Mutating a nanobody against a protein disulfide-isomerase domain

A loop tryptophan, just ahead of the Cys-Gly-His-Cys motif, marks this site on the thioredoxin domain of Aspergillus oryzae protein disulfide-isomerase. The binder is a nanobody. Nothing here is measured: structures and binding effects alike are computed.

Target: VLDDKVEPSIKSEAIPETQEGPVTVVVAHSYKDLVLDNEKDVLLEFYAPWCGHCKALAPKYEELASLYKDIPEVTIAKIDATANDVPDSITGFPTIKLFAAGAKDSPVEYEGSRTVEDLANFVKENGK

Starting nanobody: QVQLVETGGGLVQPGGSLRLSCTASGFTFDDDDSNWVRQAPGKGLEWLSGIFSVPGGIYYADSVKGRFTISRDNAKNTLYLQMNSLQPDDTAVYFCARAEERPGGRYRYYWGQGTQVTVSS

A model of the two together, with the target as the first chain:
């Protein structure tokens, strides 16, 4: 017996061996490193595979991420909130939050139109 | 009170077919996402197919494309899944999930109790 106290298991997908696309894939095991413990502005989409608005957002979100491919201070990321335990309270899909550098404990939820232009403006206006 | 009831599951031999139905009562969803999801023994939820108003159209997971066909009869408030060429790996509890749009363009999903499909010799 190693220990009488056992930390609860965290539901997580496997950490990807590579990031294949412009959108950074976050899983529960990488959440701290990729979202919280860094000096980047991280725009994070919480999605579900059965969510139609999430499917409609996906190509726009990839376009947005491509705009930031050469801007290392900003990460455009997504996480499947049905397959990964997350510290945030998620009540609907998609949910999009900006975790700004220096303000990770006060993320700002995006409530605007899901166009590339409006999302890019949101990141510019609320990031560092 | 919104209720979703799946029917049509059962035992079928490999290569066989089943048609699942999911009937909603107590509410008619406008512009809803209508989905089939399954859970095999000891595994997580696997999304199979959906009919979405945004983006418009019908979508399938690669694992079932070509074998399963989703359809919806809005007059009967019923979602269907025609499953052909069933294999033992299709054994699972099958759920329908249908959405209510919430403010901010988010969805709240309602789930049925599920119907068991067993594919075995």
């Amino acid at each position: 017996v190693l220990d009488d106290k056992v930390e609860p298991s965290i539901k997580s997908e496997a950490i990807p061996e590579t990031q294949e696309g412009p959108v950074t894939v976050v899983v529960a095991h990488s959440y701290k490193d990729l979202v919280l413990d860094n000096e980047k502005d991280v725009l994070l989409e919480f999605y579900a595979p059965w969510c139609g608005h999430c499917k409609a957002l996906a190509p726009k979100y990839e376009e947005l991420a491509s705009l930031y491919k050469d801007i290392p201070e900003v990460t455009i990321a997504k996480i499947d909130a049905t397959a990964n335990d997350v510290p945030d309270s998620i009540t609907g899909f998609p949910t999009i939050k900006l975790f700004a550098a220096g303000a990770k404990d006060s993320p700002v939820e995006y409530e605007g139109s899901r166009t590339v232009e409006d999302l890019a403006n949101f990141v510019k206006e609320n990031g560092k | 009170q919104v209720q979703l009831v799946e029917t049509g599951g059962g035992l079928v031999q490999p290569g066989g077919s089943l048609r699942l139905s999911c009937t909603a009562s107590g509410f008619t969803f406008d512009d809803d996402d209508s989905n089939w999801v399954r859970q095999a023994p000891g595994k997580g939820l696997e999304w199979l197919s959906g009919i979405f108003s945004v983006p418009g159209g019908i979508y399938y997971a690669d694992s079932v494309k070509g074998r399963f066909t989703i359809s919806r009869d809005n007059a009967k408030n019923t979602l269907y899944l025609q499953m052909n060429s069933l294999q033992p790996d299709d054994t699972a509890v099958y759920f329908c999930a249908r959405a209510e749009e919430r403010p901010g363009g988010r969805y709240r999903y309602y789930w049925g109790q599920g119907t068991q499909v067993t594919v075995s010799s």

Numbering is sequential along each chain, not by an antibody scheme, and residues belong to the binder unless marked as the target's. Initially, N35, W47, F52, Y109 and W111 surround target W50, CDR2 meets the helix carrying target G52 and H53, and CDR3 reaches target E109 and R114. Each trial mutates the reference, the best design so far, and is compared with it.

Trial 1. G56D adds an acidic side chain in CDR2, where glycine makes no lasting target contact. Is the variant predicted to bind more strongly or more weakly than the reference? Result: Much more strongly, and G56D is kept. D56 also lacks lasting contact, and F52 leaves target W50. The contacts do not explain the gain.

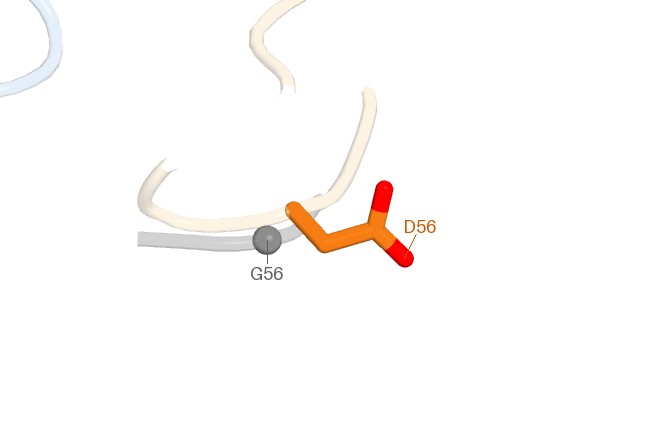
G56D, with the old residue gray and the new orange; target residues, blue in other close-ups, are too distant to appear. The close-ups each come from a single predicted structure, whose polar contacts are dashed; some don't hold up in repeat predictions, and the text doesn't count them.

Trial 2. R106K/R108K shortens two basic CDR3 residues. R106 lies against target G92 and forms a salt bridge with target E109, while R108 grazes target T91 and G92. Which way does predicted affinity shift? Result: Upward, and both mutations are kept. K106 retains those contacts and adds target F93, while K108 grazes only target T91. The added packing may help, but neither mutation is tested alone.

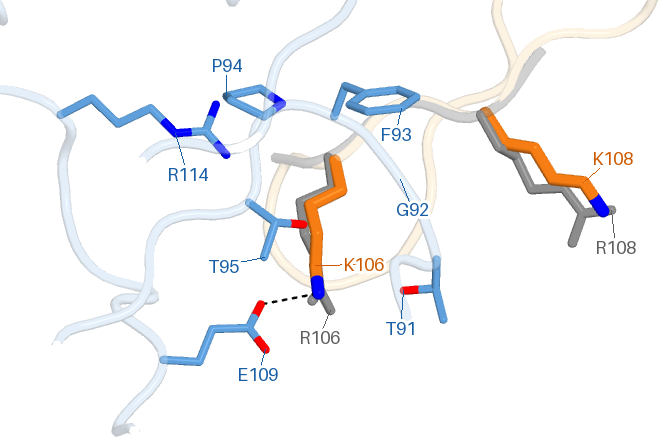
R106K/R108K with target T91, G92, F93 and E109.

Trial 3. D33T/N35Y alters CDR1. D33 hydrogen-bonds to the backbone of target G52, while N35 rests on target W50 and bonds to its backbone. Is modelled binding impaired? Result: Yes, severely, and the reference stands. The variant cannot be placed reliably on the target. Lost backbone bonds or tyrosine's bulk could be responsible.

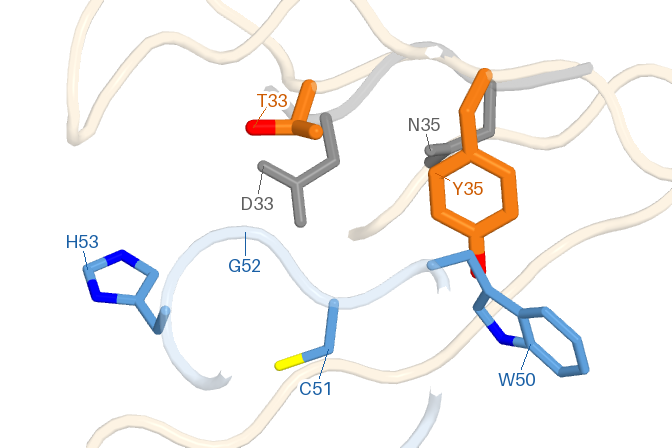
D33T/N35Y, laid onto the reference pose, with target W50, C51, G52 and H53.

Trial 4. P55G/Y107W spans CDR2 and CDR3. P55 sits against target G52, K55 and A56. Y107 touches and hydrogen-bonds to target H53 and shares a backbone bond with target F93. Is affinity expected to increase? Result: No, a large decrease is expected, and both are dropped. G55 loses steady contact, while W107 keeps tyrosine's contacts and adds target P94. D33 switches to target H53, and N35 releases target W50. Losing proline's rigidity may unsettle CDR1, though the mutations are not separated.

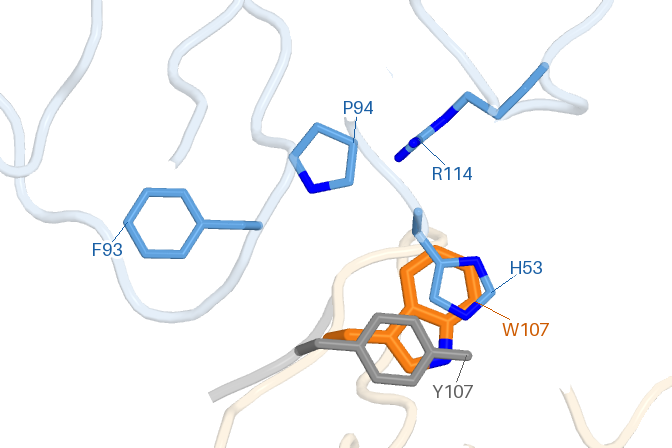
Y107W with target H53, F93, P94 and R114.

Trial 5. D33T/P55Y replaces the aspartate bonded to target G52 and the proline against the target helix. Is this a stronger or weaker predicted binder? Result: Far weaker, so the reference stays. T33 has no steady partner, Y55 lies on target A56 and K60, and N35 and V37 lose target W50. Either mutation might disturb the fit.

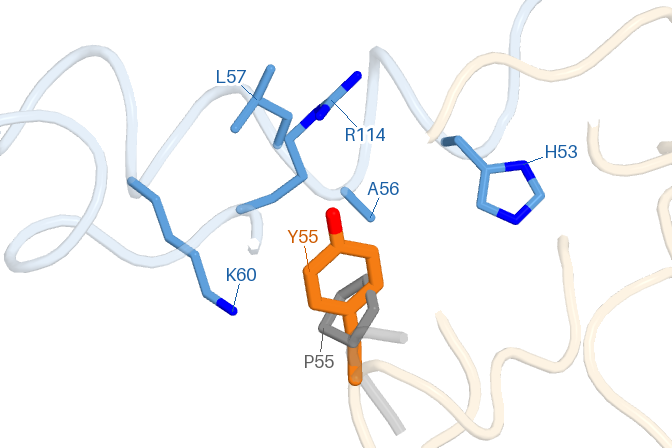
P55Y with target A56 and K60, the old binder laid onto the new pose.

Trial 6. D33H alone exchanges the carboxylate bonded to target G52 for a ring. In which direction does predicted affinity move? Result: Sharply downward, and D33 stays. H33 makes no stable contact. Y109 gains a backbone bond to target G52, but P55 loses that residue and N35 loses target W50. A short acceptor probably suits the backbone NH groups at this helix's start.

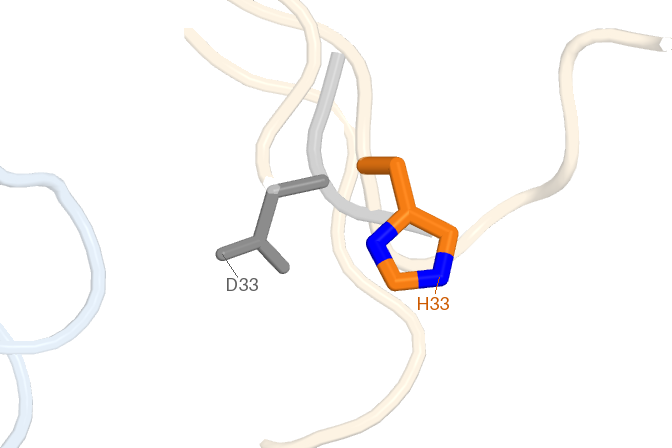
D33H, the old binder laid onto the new pose, with no target residue near enough to draw.

Trial 7. P55R puts a long, positive side chain where proline meets target G52, K55 and A56. Does it impair computed binding? Result: Yes, greatly, and P55 stays. R55 finds no steady partner, D33 shifts to target H53, and N35 loses target W50. This echoes trial 4, suggesting that compact proline helps hold CDR1 in register.

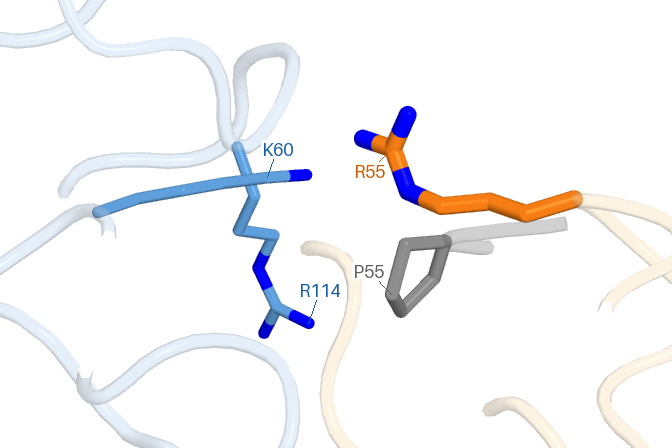
P55R with target K60 and R114, the old binder laid onto the new pose.

Trial 8. Y109F removes the hydroxyl from a CDR3 ring touching target W50, C51 and F93. Is higher affinity expected? Result: No, a large drop is expected, and Y109 stays. No trustworthy pose emerges. Y109 bonds to the backbone of target W50 in the starting design but not in the reference, so a polar role for the hydroxyl is plausible but uncertain.

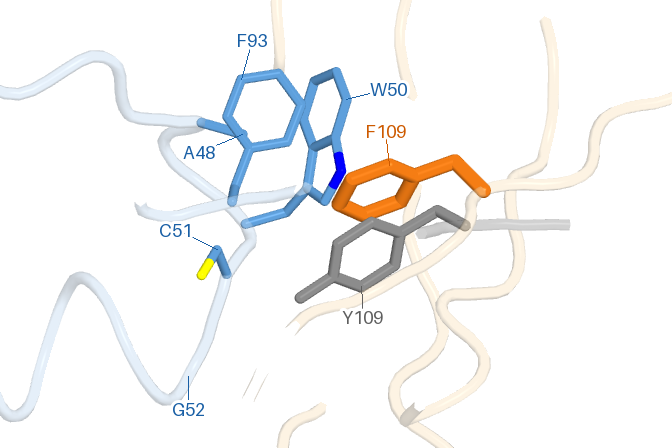
Y109F with target W50, C51, G52 and F93.

Trial 9. K106I places a hydrophobic residue where lysine touches target G92 and F93 and pairs with target E109. Is predicted binding stronger or weaker? Result: Weaker, and K106 stays. I106 touches only target G92. Losing the salt bridge and some packing is the likely cost.

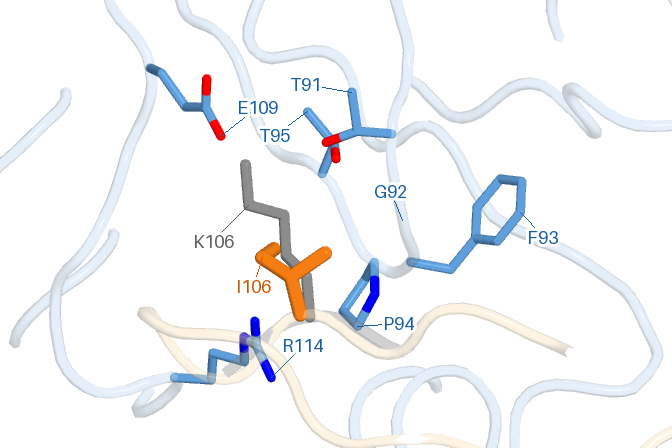
K106I with target G92, F93 and E109.

Trial 10. R102I replaces a CDR3 arginine that just brushes target T91. Which way does modelled affinity go? Result: Upward, and the variant becomes the reference. I102 settles against target T91. Its branched hydrocarbon may suit threonine's methyl group better than a flexible, charged chain does.

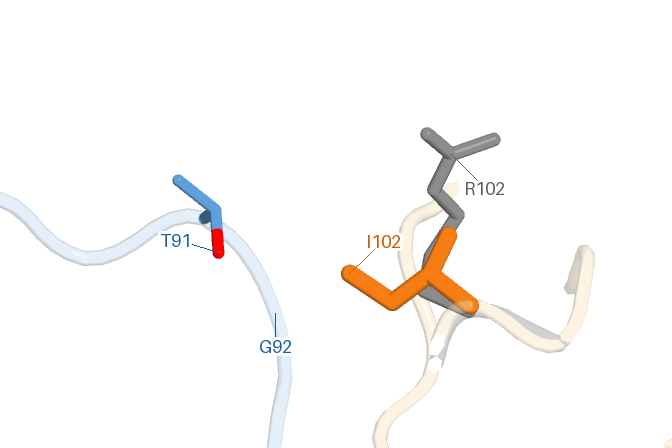
R102I with target T91 and G92.

Trial 11. F52S removes a CDR2 ring lying on target G52 and K55. Does predicted binding suffer? Result: Yes, badly, and F52 stays. S52 only skims target G52 and H53. V54 loses its backbone bond to target H53, and framework V37 and L45 lose target W50. Serine is probably too small to support the surrounding contacts.

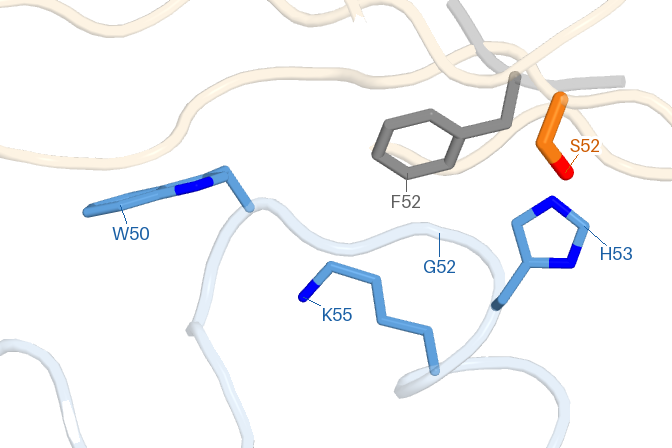
F52S with target W50, G52, H53 and K55.

Trial 12. P55L/K106I changes the proline on target G52, K55 and A56, and the lysine that now touches target G92, F93 and P94 and pairs with target E109. Is an affinity gain expected? Result: No, a decrease is expected, and neither is kept. L55 loses target G52, I106 holds only target G92 and F93, and V54 loses its backbone bond. K106I was unfavorable alone, so leucine's share is unclear.

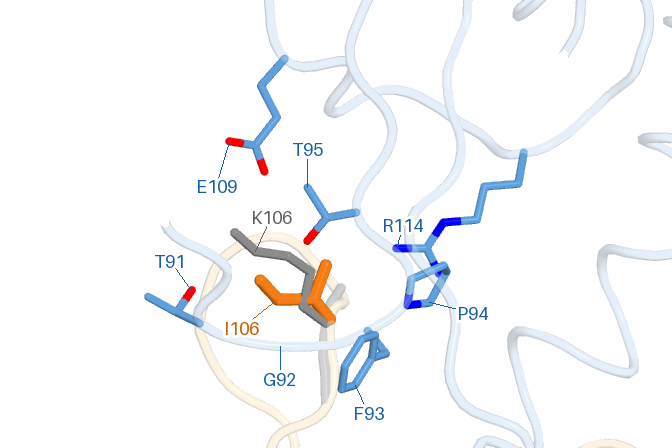
K106I with target G92, F93, P94 and E109.

Trial 13. K106S substitutes a small polar residue for the lysine paired with target E109. Is the modelled binder stronger or weaker? Result: Weaker, so the reference holds. S106 touches target G92 and F93 and bonds to the backbone of target P94, apparently too little to replace the salt bridge.

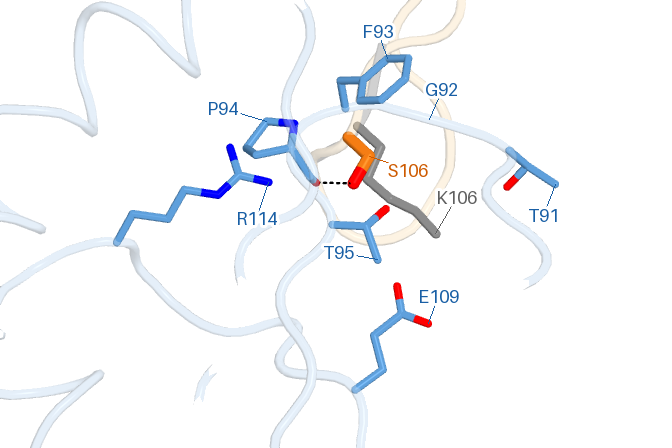
K106S with target G92, F93, P94 and E109.

Trial 14. K106H puts a polar ring in place of that same salt-bridging lysine. How does predicted affinity shift? Result: Downward, and K106 stays. H106 touches target G92 and hydrogen-bonds to target E109, E111 and the P94 backbone. Histidine is mostly neutral, so charge may matter more here than extra hydrogen bonds.

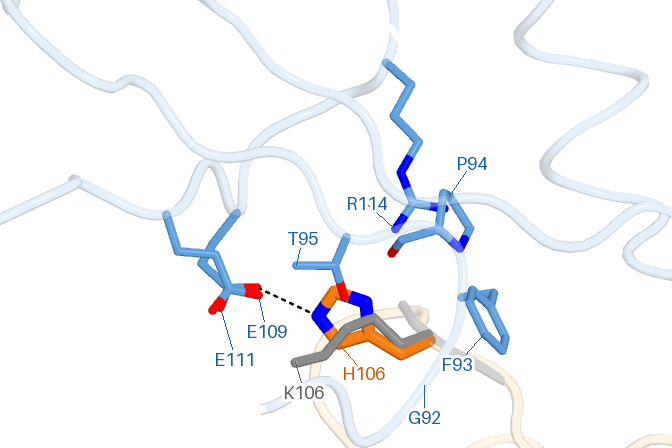
K106H with target G92, P94, E109 and E111.

Trial 15. D33R/G105K introduces positive side chains where D33 bonds to target G52 and where the backbone of G105, in CDR3, bonds to target R114. Is computed binding impaired? Result: Yes, heavily, and neither is kept. K105 preserves the backbone bond and adds target G112. R33 has no lasting contact, and N35 and V37 lose target W50. The resemblance to D33H points to position 33, although D33R is not isolated.

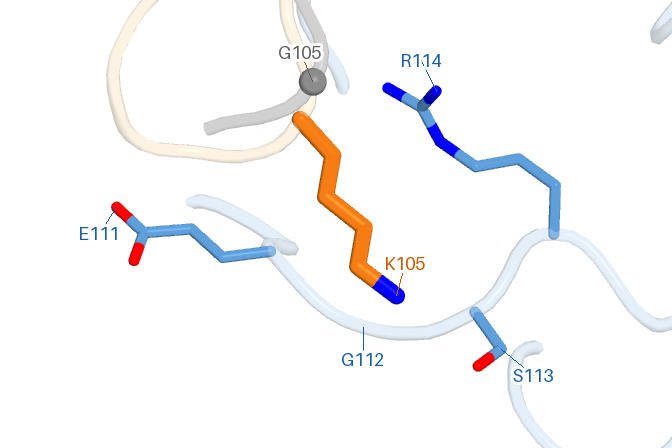
G105K with target E111, G112, S113 and R114.

The best design is that of trial 10, G56D/R102I/R106K/R108K. It is predicted to bind far better than the start, with a confidently modelled interface.

Final nanobody: QVQLVETGGGLVQPGGSLRLSCTASGFTFDDDDSNWVRQAPGKGLEWLSGIFSVPDGIYYADSVKGRFTISRDNAKNTLYLQMNSLQPDDTAVYFCARAEEIPGGKYKYYWGQGTQVTVSS

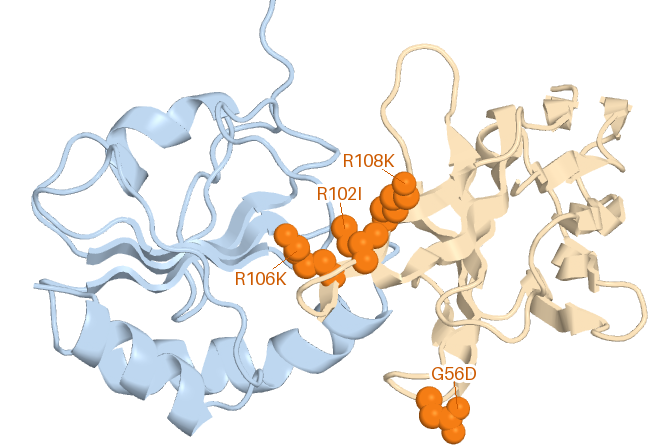
The final complex, target pale blue and binder pale orange, with side chains that differ from the start as orange spheres.

The predictions favor enclosing target W50 with N35, Y109 and the hydrophobic framework residues V37, L45, W47 and W111. At the target helix they favor a short acceptor at 33, an aromatic ring at 52 and proline at 55, with V54 and Y107 holding target H53. In CDR3 they favor a branched hydrophobic residue at 102 and a positive charge at 106 facing target E109. Aspartate at 56 is favored for reasons the contacts leave open. They argue against replacing D33 or P55, shrinking F52 to serine, removing the Y109 hydroxyl or neutralizing position 106.